The target was the PTS HPr component phosphorylation site from Eubacteriales.

Target sequence: MLKKTYLINLSNINDLQNFVNDLNNMVVSDVDAMVGRYTIDAKSVLGMMSICNKNITVGIHSCSSYDFQCFKNICEKYEVTE

Starting antibody Fv, with heavy (HC) and light (LC) chains each numbered sequentially: VH: EVQLVESGGGLVKPGGSLKLSCTASGFTFDDYWMSWVRQTPEKRLEWVAFIDAEGDEKYYPDTVKGRFTISRDNAENTLYLQMSSLKSEDTAIYYCARALQFKITYWGLGTTLTVSS VL: DIQMTQSPSSLSASLGGRVTITCKASQDIEDDLAWYQHKPGKGPRLLIHYADSRRPGIPSRFSGSGSGRDYSFSISNLEPEDVATYYCLQYDDGVSFGAGTKLELK

The predicted pose of the binder on its target:
Amino acid sequence: MLKKTYLINLSNINDLQNFVNDLNNMVVSDVDAMVGRYTIDAKSVLGMMSICNKNITVGIHSCSSYDFQCFKNICEKYEVTE
Amino acid sequence: EVQLVESGGGLVKPGGSLKLSCTASGFTFDDYWMSWVRQTPEKRLEWVAFIDAEGDEKYYPDTVKGRFTISRDNAENTLYLQMSSLKSEDTAIYYCARALQFKITYWGLGTTLTVSS
Amino acid sequence: DIQMTQSPSSLSASLGGRVTITCKASQDIEDDLAWYQHKPGKGPRLLIHYADSRRPGIPSRFSGSGSGRDYSFSISNLEPEDVATYYCLQYDDGVSFGAGTKLELK
């Protein structure tokens, strides 16, 4: 089964903080953020601050359907438009 | 602006081979999955191949598996479709497509392949 | 594989009117549904994704709705440039297209 991922952009520090906070509050499973070949913990504000205003791919580890739906809803808010 | 320009279509006899190309511009090519989708003479749309952003994972329906190979050159912003063992049912307009995983976001103008005796 | 049943196969409607096209999925696709407009000589254009979200620059007379397995696409206040074939696509598990709906004006 293919792991579903989302290409997102966190264009400012507020979007980054909101994204990380939503993941920590609503998603139990671990979430990876990937830029090129680098992988960081998407639930870590410190790790994520280095990638602000870049396109990043995020993916969730093995999870329940409910957990995935929460992750999906959060990611859709920041999905790249162009 | 996002642009996808296909080339390489033409007339080929059954059993023949052909390679399609697609040049991309106006977006960061190596952030996106890419796809080839064809429109049959009956106006049905069929996916032909998907390739992930890095070119590591490739996906094909059974109808073309083993005959078609999708590839990409991220340094040249170019997508390819190598087709072999062509059949008359492969006759179609072939579109280059940009995708967010399987969600197709932009399509090219298409290039026509005709497979006929 | 997820099957998409799109209906009707063709429509004829008057300028200024309203049409509705449906797509039914063989399973719940969690709103991962897109609608495309296809005019001859051009590539398809993405109008709506996530079932009901219009892409930037798409007029509000195009709308989508639905959930689960049942999805609808409507065009209100029909204009001559709306003559096209319309397709749905599910992208929840792999990818599957509807068979298309050809729209003509009377």

All structures and effects reported here came from computational prediction, and none was measured.

## HC Asp31 to Ile

Once HC Asp31 was changed to Ile, predicted affinity was far lower. In CDR-H1, the aspartate had rested against target Leu7 and hydrogen bonded to Asn55. The mutant could not be placed reliably on the target. Isoleucine has no polar side-chain atoms, so losing the bond to Asn55 may have contributed.

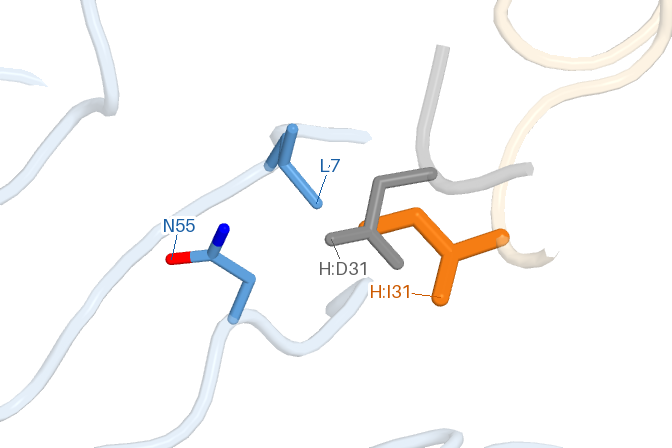
HC Asp31 to Ile beside target Leu7 and Asn55, with the old side chain gray, the new one orange and target residues blue. The close-ups each come from a single predicted structure, whose polar contacts are dashed; some don't hold up in repeat predictions, and the text doesn't count them.

## LC Arg55 to Glu

Changing LC Arg55 to Glu rendered the binder much less potent in the prediction. This CDR-L2 arginine had donated a hydrogen bond to the backbone of target Thr81, and no dependable binding mode emerged without it. Glutamate cannot donate that bond and was probably also repelled by the target's acidic C-terminus.

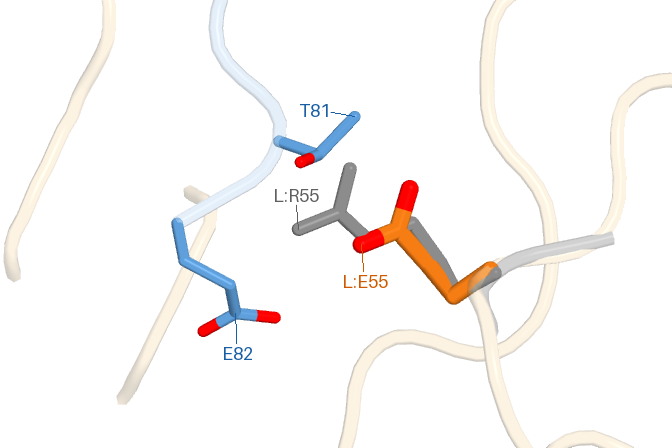
LC Arg55 to Glu near target Thr81 and Glu82, with the mutant laid onto the parent's pose.

## HC Leu100 to Ile

With HC Leu100 replaced by Ile, modelled binding fell. The CDR-H3 leucine had packed against target Leu7, Glu79 and Val80, whereas isoleucine reached only Leu7. The binder shifted, gaining contacts with target Lys4, Tyr6 and Gly36 but losing others, including the bond from HC Gln101 to the Lys3 backbone. Since the residues are isomers, shape seemed to matter more than hydrophobicity.

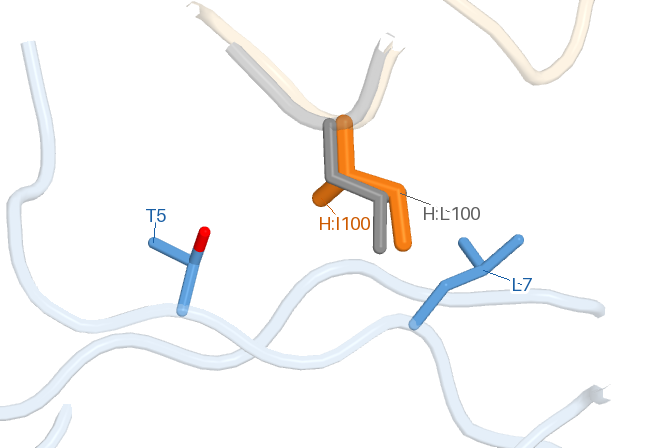
HC Leu100 to Ile near target Thr5 and Leu7, with the parent laid onto the new pose.

## HC Leu100 to Pro and LC Tyr50 to Thr

Due to HC Leu100 to Pro together with LC Tyr50 to Thr, the computed interaction was undermined. Proline retained only the contact with target Leu7. In CDR-L2, Tyr50 had lain against target Glu76 and Glu79 and hydrogen bonded to the latter, while the shorter threonine made no lasting contact. The binder again moved, and the cost could not be divided between the substitutions.

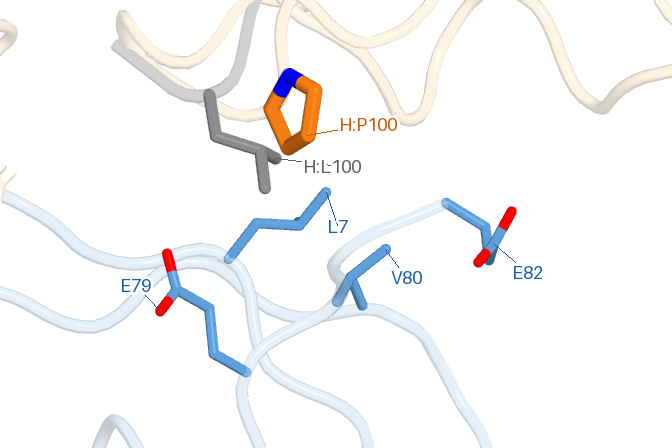
HC Leu100 to Pro with target Leu7, Glu79, Val80 and Glu82.

## LC Glu30 to Tyr

Following LC Glu30 to Tyr, predicted binding to the target was enhanced. The CDR-L1 glutamate had bonded to target Lys72 through its backbone, and the tyrosine only grazed Gln69 and Lys72. These contacts did not explain the gain, although removing a negative charge from an acidic loop may have helped. This mutant became the parent sequence.

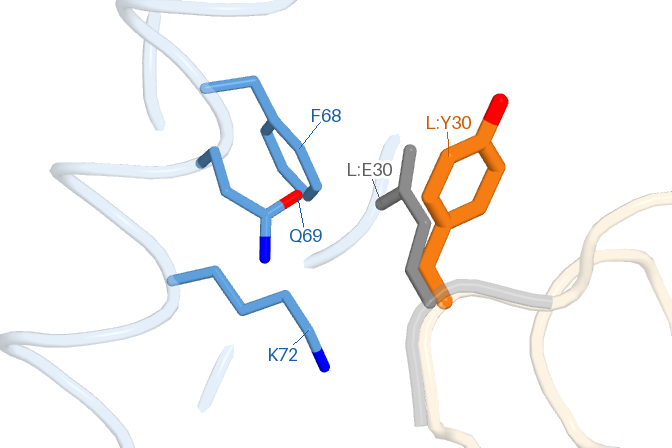
LC Glu30 to Tyr beside target Phe68, Gln69 and Lys72.

## HC Asp31 to Leu

Once HC Asp31 was changed to Leu, expected affinity was much lower. Aspartate had still been touching target Leu7 and bonding to Asn55, whereas the mutant had no well-defined placement. The agreement with isoleucine suggested that this site needed a small polar group, despite the hydrophobic Leu7 nearby.

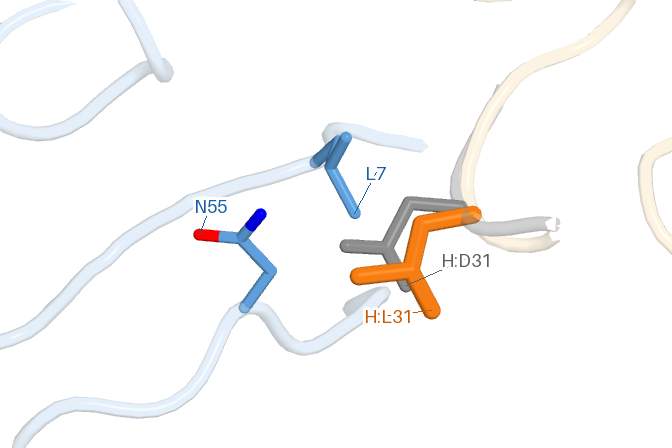
HC Asp31 to Leu near target Leu7 and Asn55, with the mutant laid onto the parent's pose.

## HC Glu54 to Gln and LC Asp92 to Tyr

Combining HC Glu54 to Gln with LC Asp92 to Tyr rendered the binder more potent in the model. In CDR-H2, Glu54 had lain against target Arg37, while glutamine found no stable partner. In CDR-L3, position 92 traded a salt bridge with target Lys4 for packing against Met1 and Phe68, with its backbone bonded to Lys4. LC Tyr30 also settled against Gln69. The new hydrophobic contact was a plausible source of the gain, but neither substitution was tested alone. Both entered the parent sequence.

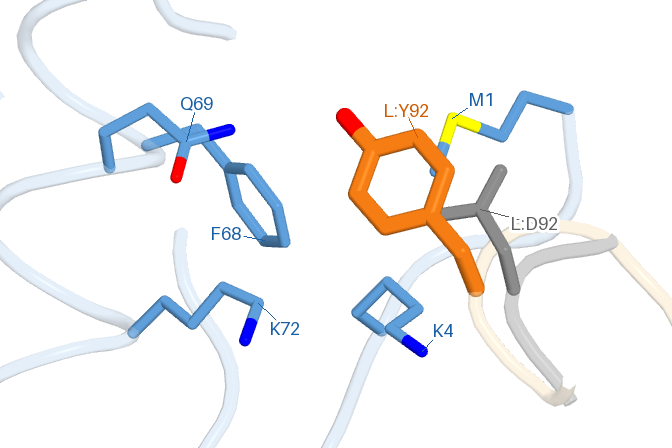
LC Asp92 to Tyr among target Met1, Lys4, Phe68, Gln69 and Lys72.

## LC Tyr50 to Lys

With LC Tyr50 replaced by Lys, predicted binding fell sharply. Lysine formed a salt bridge with target Glu79 but gave up the ring's packing against Glu76 and Glu79. HC Leu100 gained contact with Thr81 and Glu82, while CDR-H1 lost its hold on Leu7 and Asn55. Complementary charge apparently could not replace the broad aromatic surface.

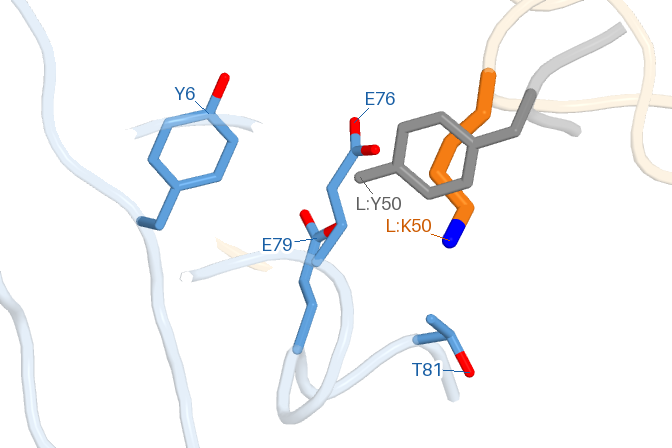
LC Tyr50 to Lys with target Tyr6, Glu76, Glu79 and Thr81.

## HC Tyr59 to Phe

After HC Tyr59 was changed to Phe, the modelled interaction was essentially undisturbed. The CDR-H2 tyrosine had packed against target Leu2, and phenylalanine made no persistent contact. The hydroxyl and this contact therefore seemed to contribute little. The parent sequence kept tyrosine.

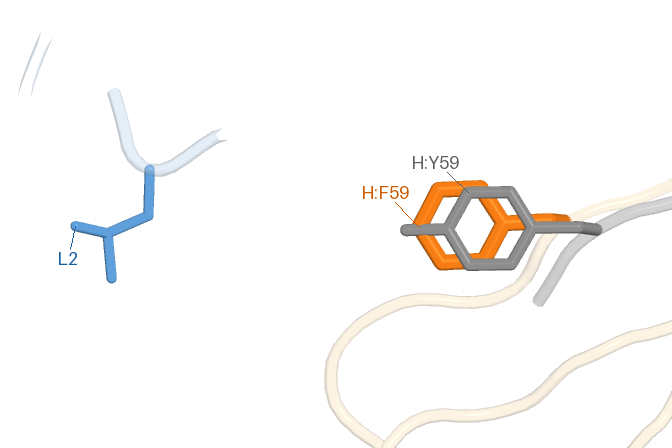
HC Tyr59 to Phe beside target Leu2.

## HC Gln101 to Ser

Following HC Gln101 to Ser, computed binding was enhanced. The CDR-H3 glutamine had hydrogen bonded to the target backbone at Lys3 and Thr5, whereas serine only brushed Lys4 and Thr5. However, HC Trp33 now bonded to Thr5, HC Phe102 packed against Lys4, and LC Asp93 bonded to the Leu2 backbone. A shorter side chain may have let the target's N-terminal segment sit more comfortably against the loops. Serine was carried into the parent sequence.

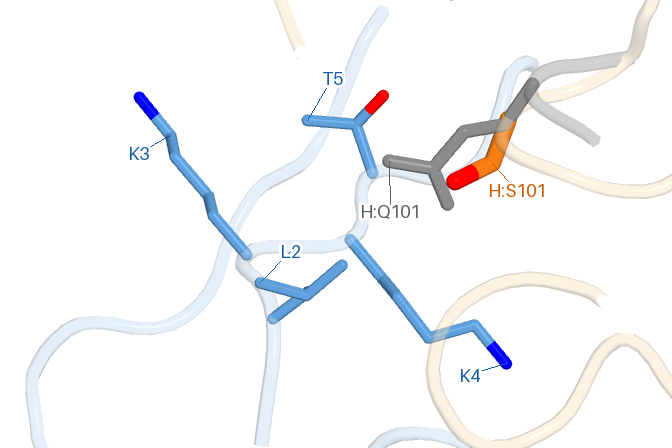
HC Gln101 to Ser alongside target Leu2, Lys3, Lys4 and Thr5.

## HC Tyr59 to Lys and LC Asp32 to Pro

Once HC Tyr59 to Lys and LC Asp32 to Pro were in the sequence, predicted affinity was far lower. Tyr59 had touched target Leu2, and Asp32 in CDR-L1 had formed salt bridges with target Lys4 and Lys72, despite lying near Glu76. The mutant yielded no trustworthy complex. Proline removed the bridging charge and may have distorted the loop, making it the likelier cause, although the lysine could not be excluded.

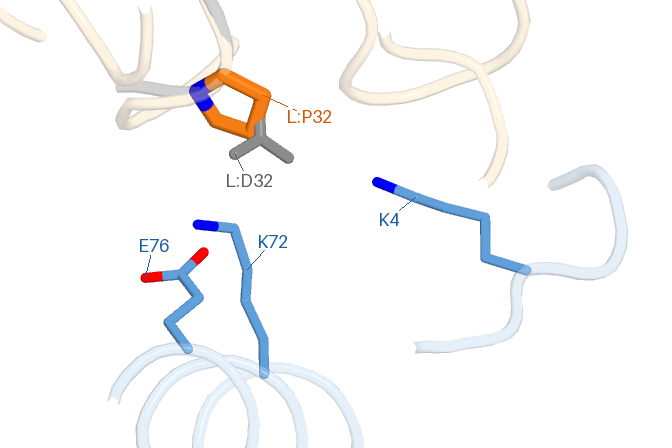
LC Asp32 to Pro near target Lys4, Lys72 and Glu76, with the mutant laid onto the parent's pose.

## LC Tyr92 to Ala

Changing LC Tyr92 to Ala rendered the binder less potent in the prediction. Tyrosine had packed against target Met1, Phe68 and Lys72, with hydrogen bonds to Gln69 and, through its backbone, Lys4. Alanine made only marginal contact with Lys4, and HC Phe102 lost its packing on that residue. This comparison supported a contribution from the tyrosine side chain itself.

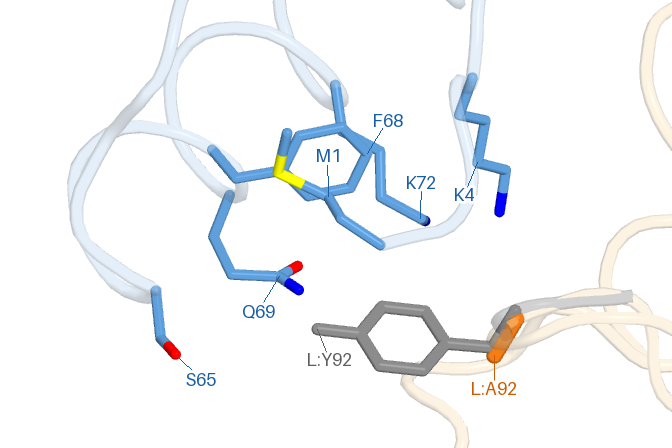
LC Tyr92 to Ala with target Met1, Lys4, Ser65, Phe68, Gln69 and Lys72.

## HC Leu100 to Pro

With HC Leu100 replaced by Pro, modelled binding fell steeply. Proline kept target Leu7 but lost Glu79 and Val80. Although LC Arg55 regained its bond to the Thr81 backbone, HC Asp31, Trp33 and Phe102 lost contact with Leu7, Thr5 and Lys4, respectively. As with isoleucine, the replacement seemed unable to span the site that leucine filled, and proline may also have constrained CDR-H3.

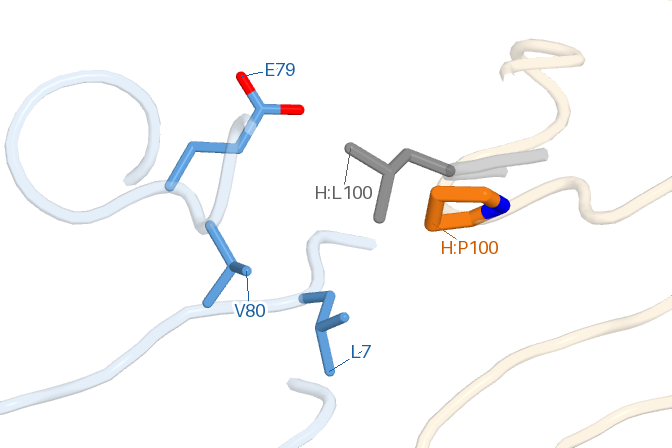
HC Leu100 to Pro with target Leu7, Glu79 and Val80.

## LC Tyr91 to Leu

Due to LC Tyr91 to Leu, the predicted interaction was severely undermined. This CDR-L3 residue had bonded to target Lys4 through its backbone, and the mutant could not be positioned with any certainty. Leucine has the same backbone groups, so that contact did not explain the loss. The ring may instead have supported the surrounding loops.

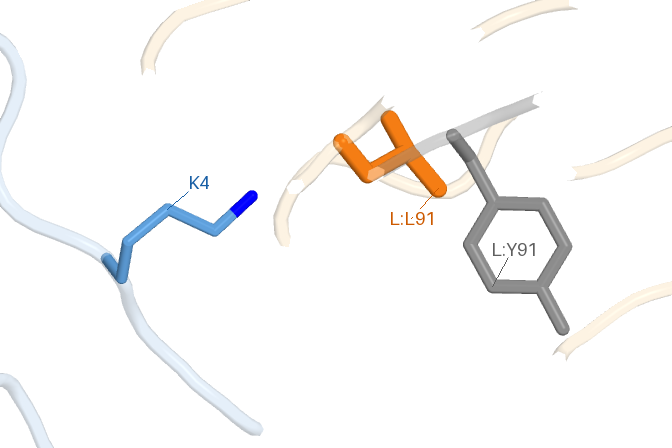
LC Tyr91 to Leu beside target Lys4.

## HC Phe102 to Tyr

Following HC Phe102 to Tyr, expected binding was practically unaltered. The CDR-H3 ring remained against target Leu2 and Lys4, and tyrosine added packing on Lys3 and a bond to its backbone. HC Tyr59 meanwhile lost contact with Leu2. The additional bond brought no evident net benefit, and phenylalanine was retained.

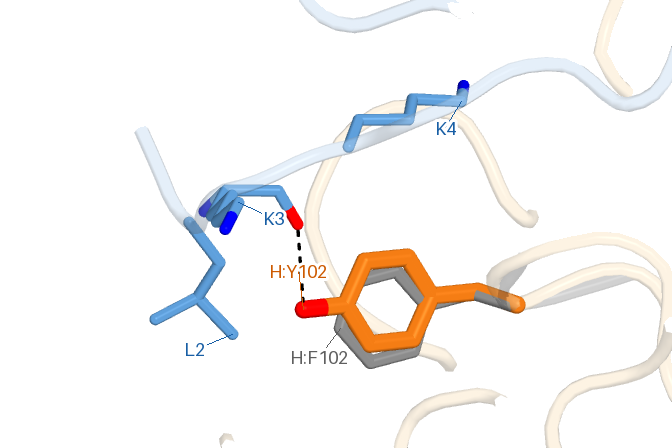
HC Phe102 to Tyr against target Leu2, Lys3 and Lys4.

## HC Gln54 to Glu and HC Ser101 to Asn

Once HC Gln54 to Glu and HC Ser101 to Asn were in the sequence, predicted affinity was about the same. Position 54 moved from target Gly36 back to Arg37. Where serine had made only light contact, asparagine bonded to the Lys3 backbone and packed against Lys4, but the Trp33 contact with Thr5 and the Phe102 contact with Lys4 disappeared. These gains and losses may have offset each other, and neither substitution was kept.

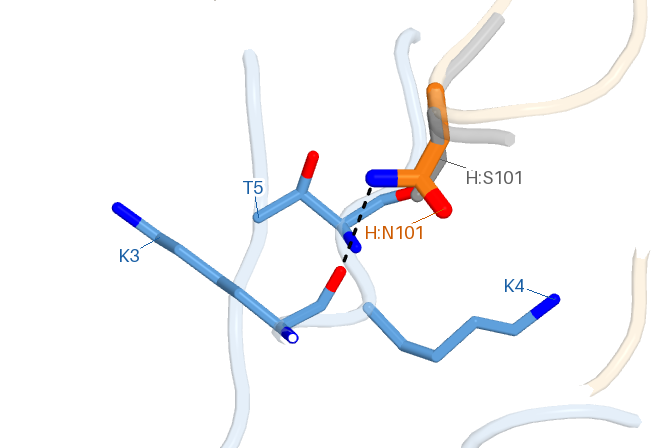
HC Ser101 to Asn alongside target Lys3, Lys4 and Thr5.

## Requirements of the target

The best design carried HC Glu54 to Gln, HC Gln101 to Ser, LC Glu30 to Tyr and LC Asp92 to Tyr. Its interface was modelled with confidence, and its predicted binding was far stronger than that of the starting design.

Final sequence: VH: EVQLVESGGGLVKPGGSLKLSCTASGFTFDDYWMSWVRQTPEKRLEWVAFIDAQGDEKYYPDTVKGRFTISRDNAENTLYLQMSSLKSEDTAIYYCARALSFKITYWGLGTTLTVSS VL: DIQMTQSPSSLSASLGGRVTITCKASQDIYDDLAWYQHKPGKGPRLLIHYADSRRPGIPSRFSGSGSGRDYSFSISNLEPEDVATYYCLQYYDGVSFGAGTKLELK

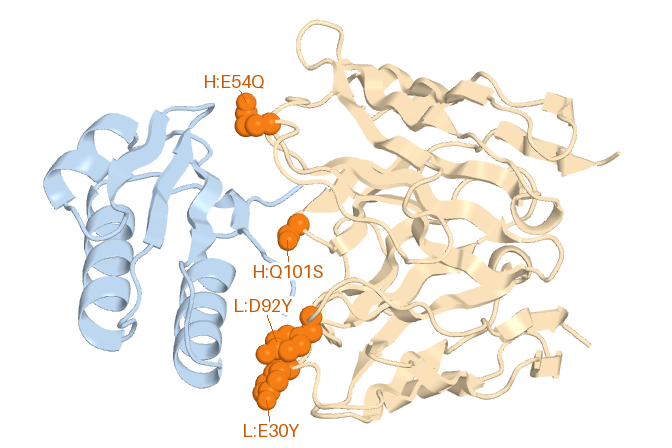
The final complex, with the target pale blue, the binder pale orange and side chains differing from the start as orange spheres.

The predictions favored a binder that held the target's N-terminal segment, its helical face from Phe68 to Glu76, and its acidic tail together. Around target Leu7, they favored leucine at HC 100, reaching across to Glu79 and Val80, and aspartate at HC 31, bonding to Asn55. Along target Leu2 to Thr5, the preferred arrangement was a short polar residue at HC 101 beside an aromatic ring at HC 102.

On the light chain, tyrosine was favored at 92 against Met1 and Phe68, at 50 against Glu76 and Glu79, at 30 near Gln69, and at 91, possibly as structural support. The best design also retained LC Asp32 between target Lys4 and Lys72, and LC Arg55 beside Glu82. HC 59 and 102 tolerated exchange between phenylalanine and tyrosine.

The predictions argued against aliphatic residues at HC 31, isoleucine or proline at HC 100, an acid at LC 55, leucine at LC 91, alanine at LC 92 and, less certainly, proline at LC 32. They also disfavored trading the ring of LC Tyr50 for a salt bridge.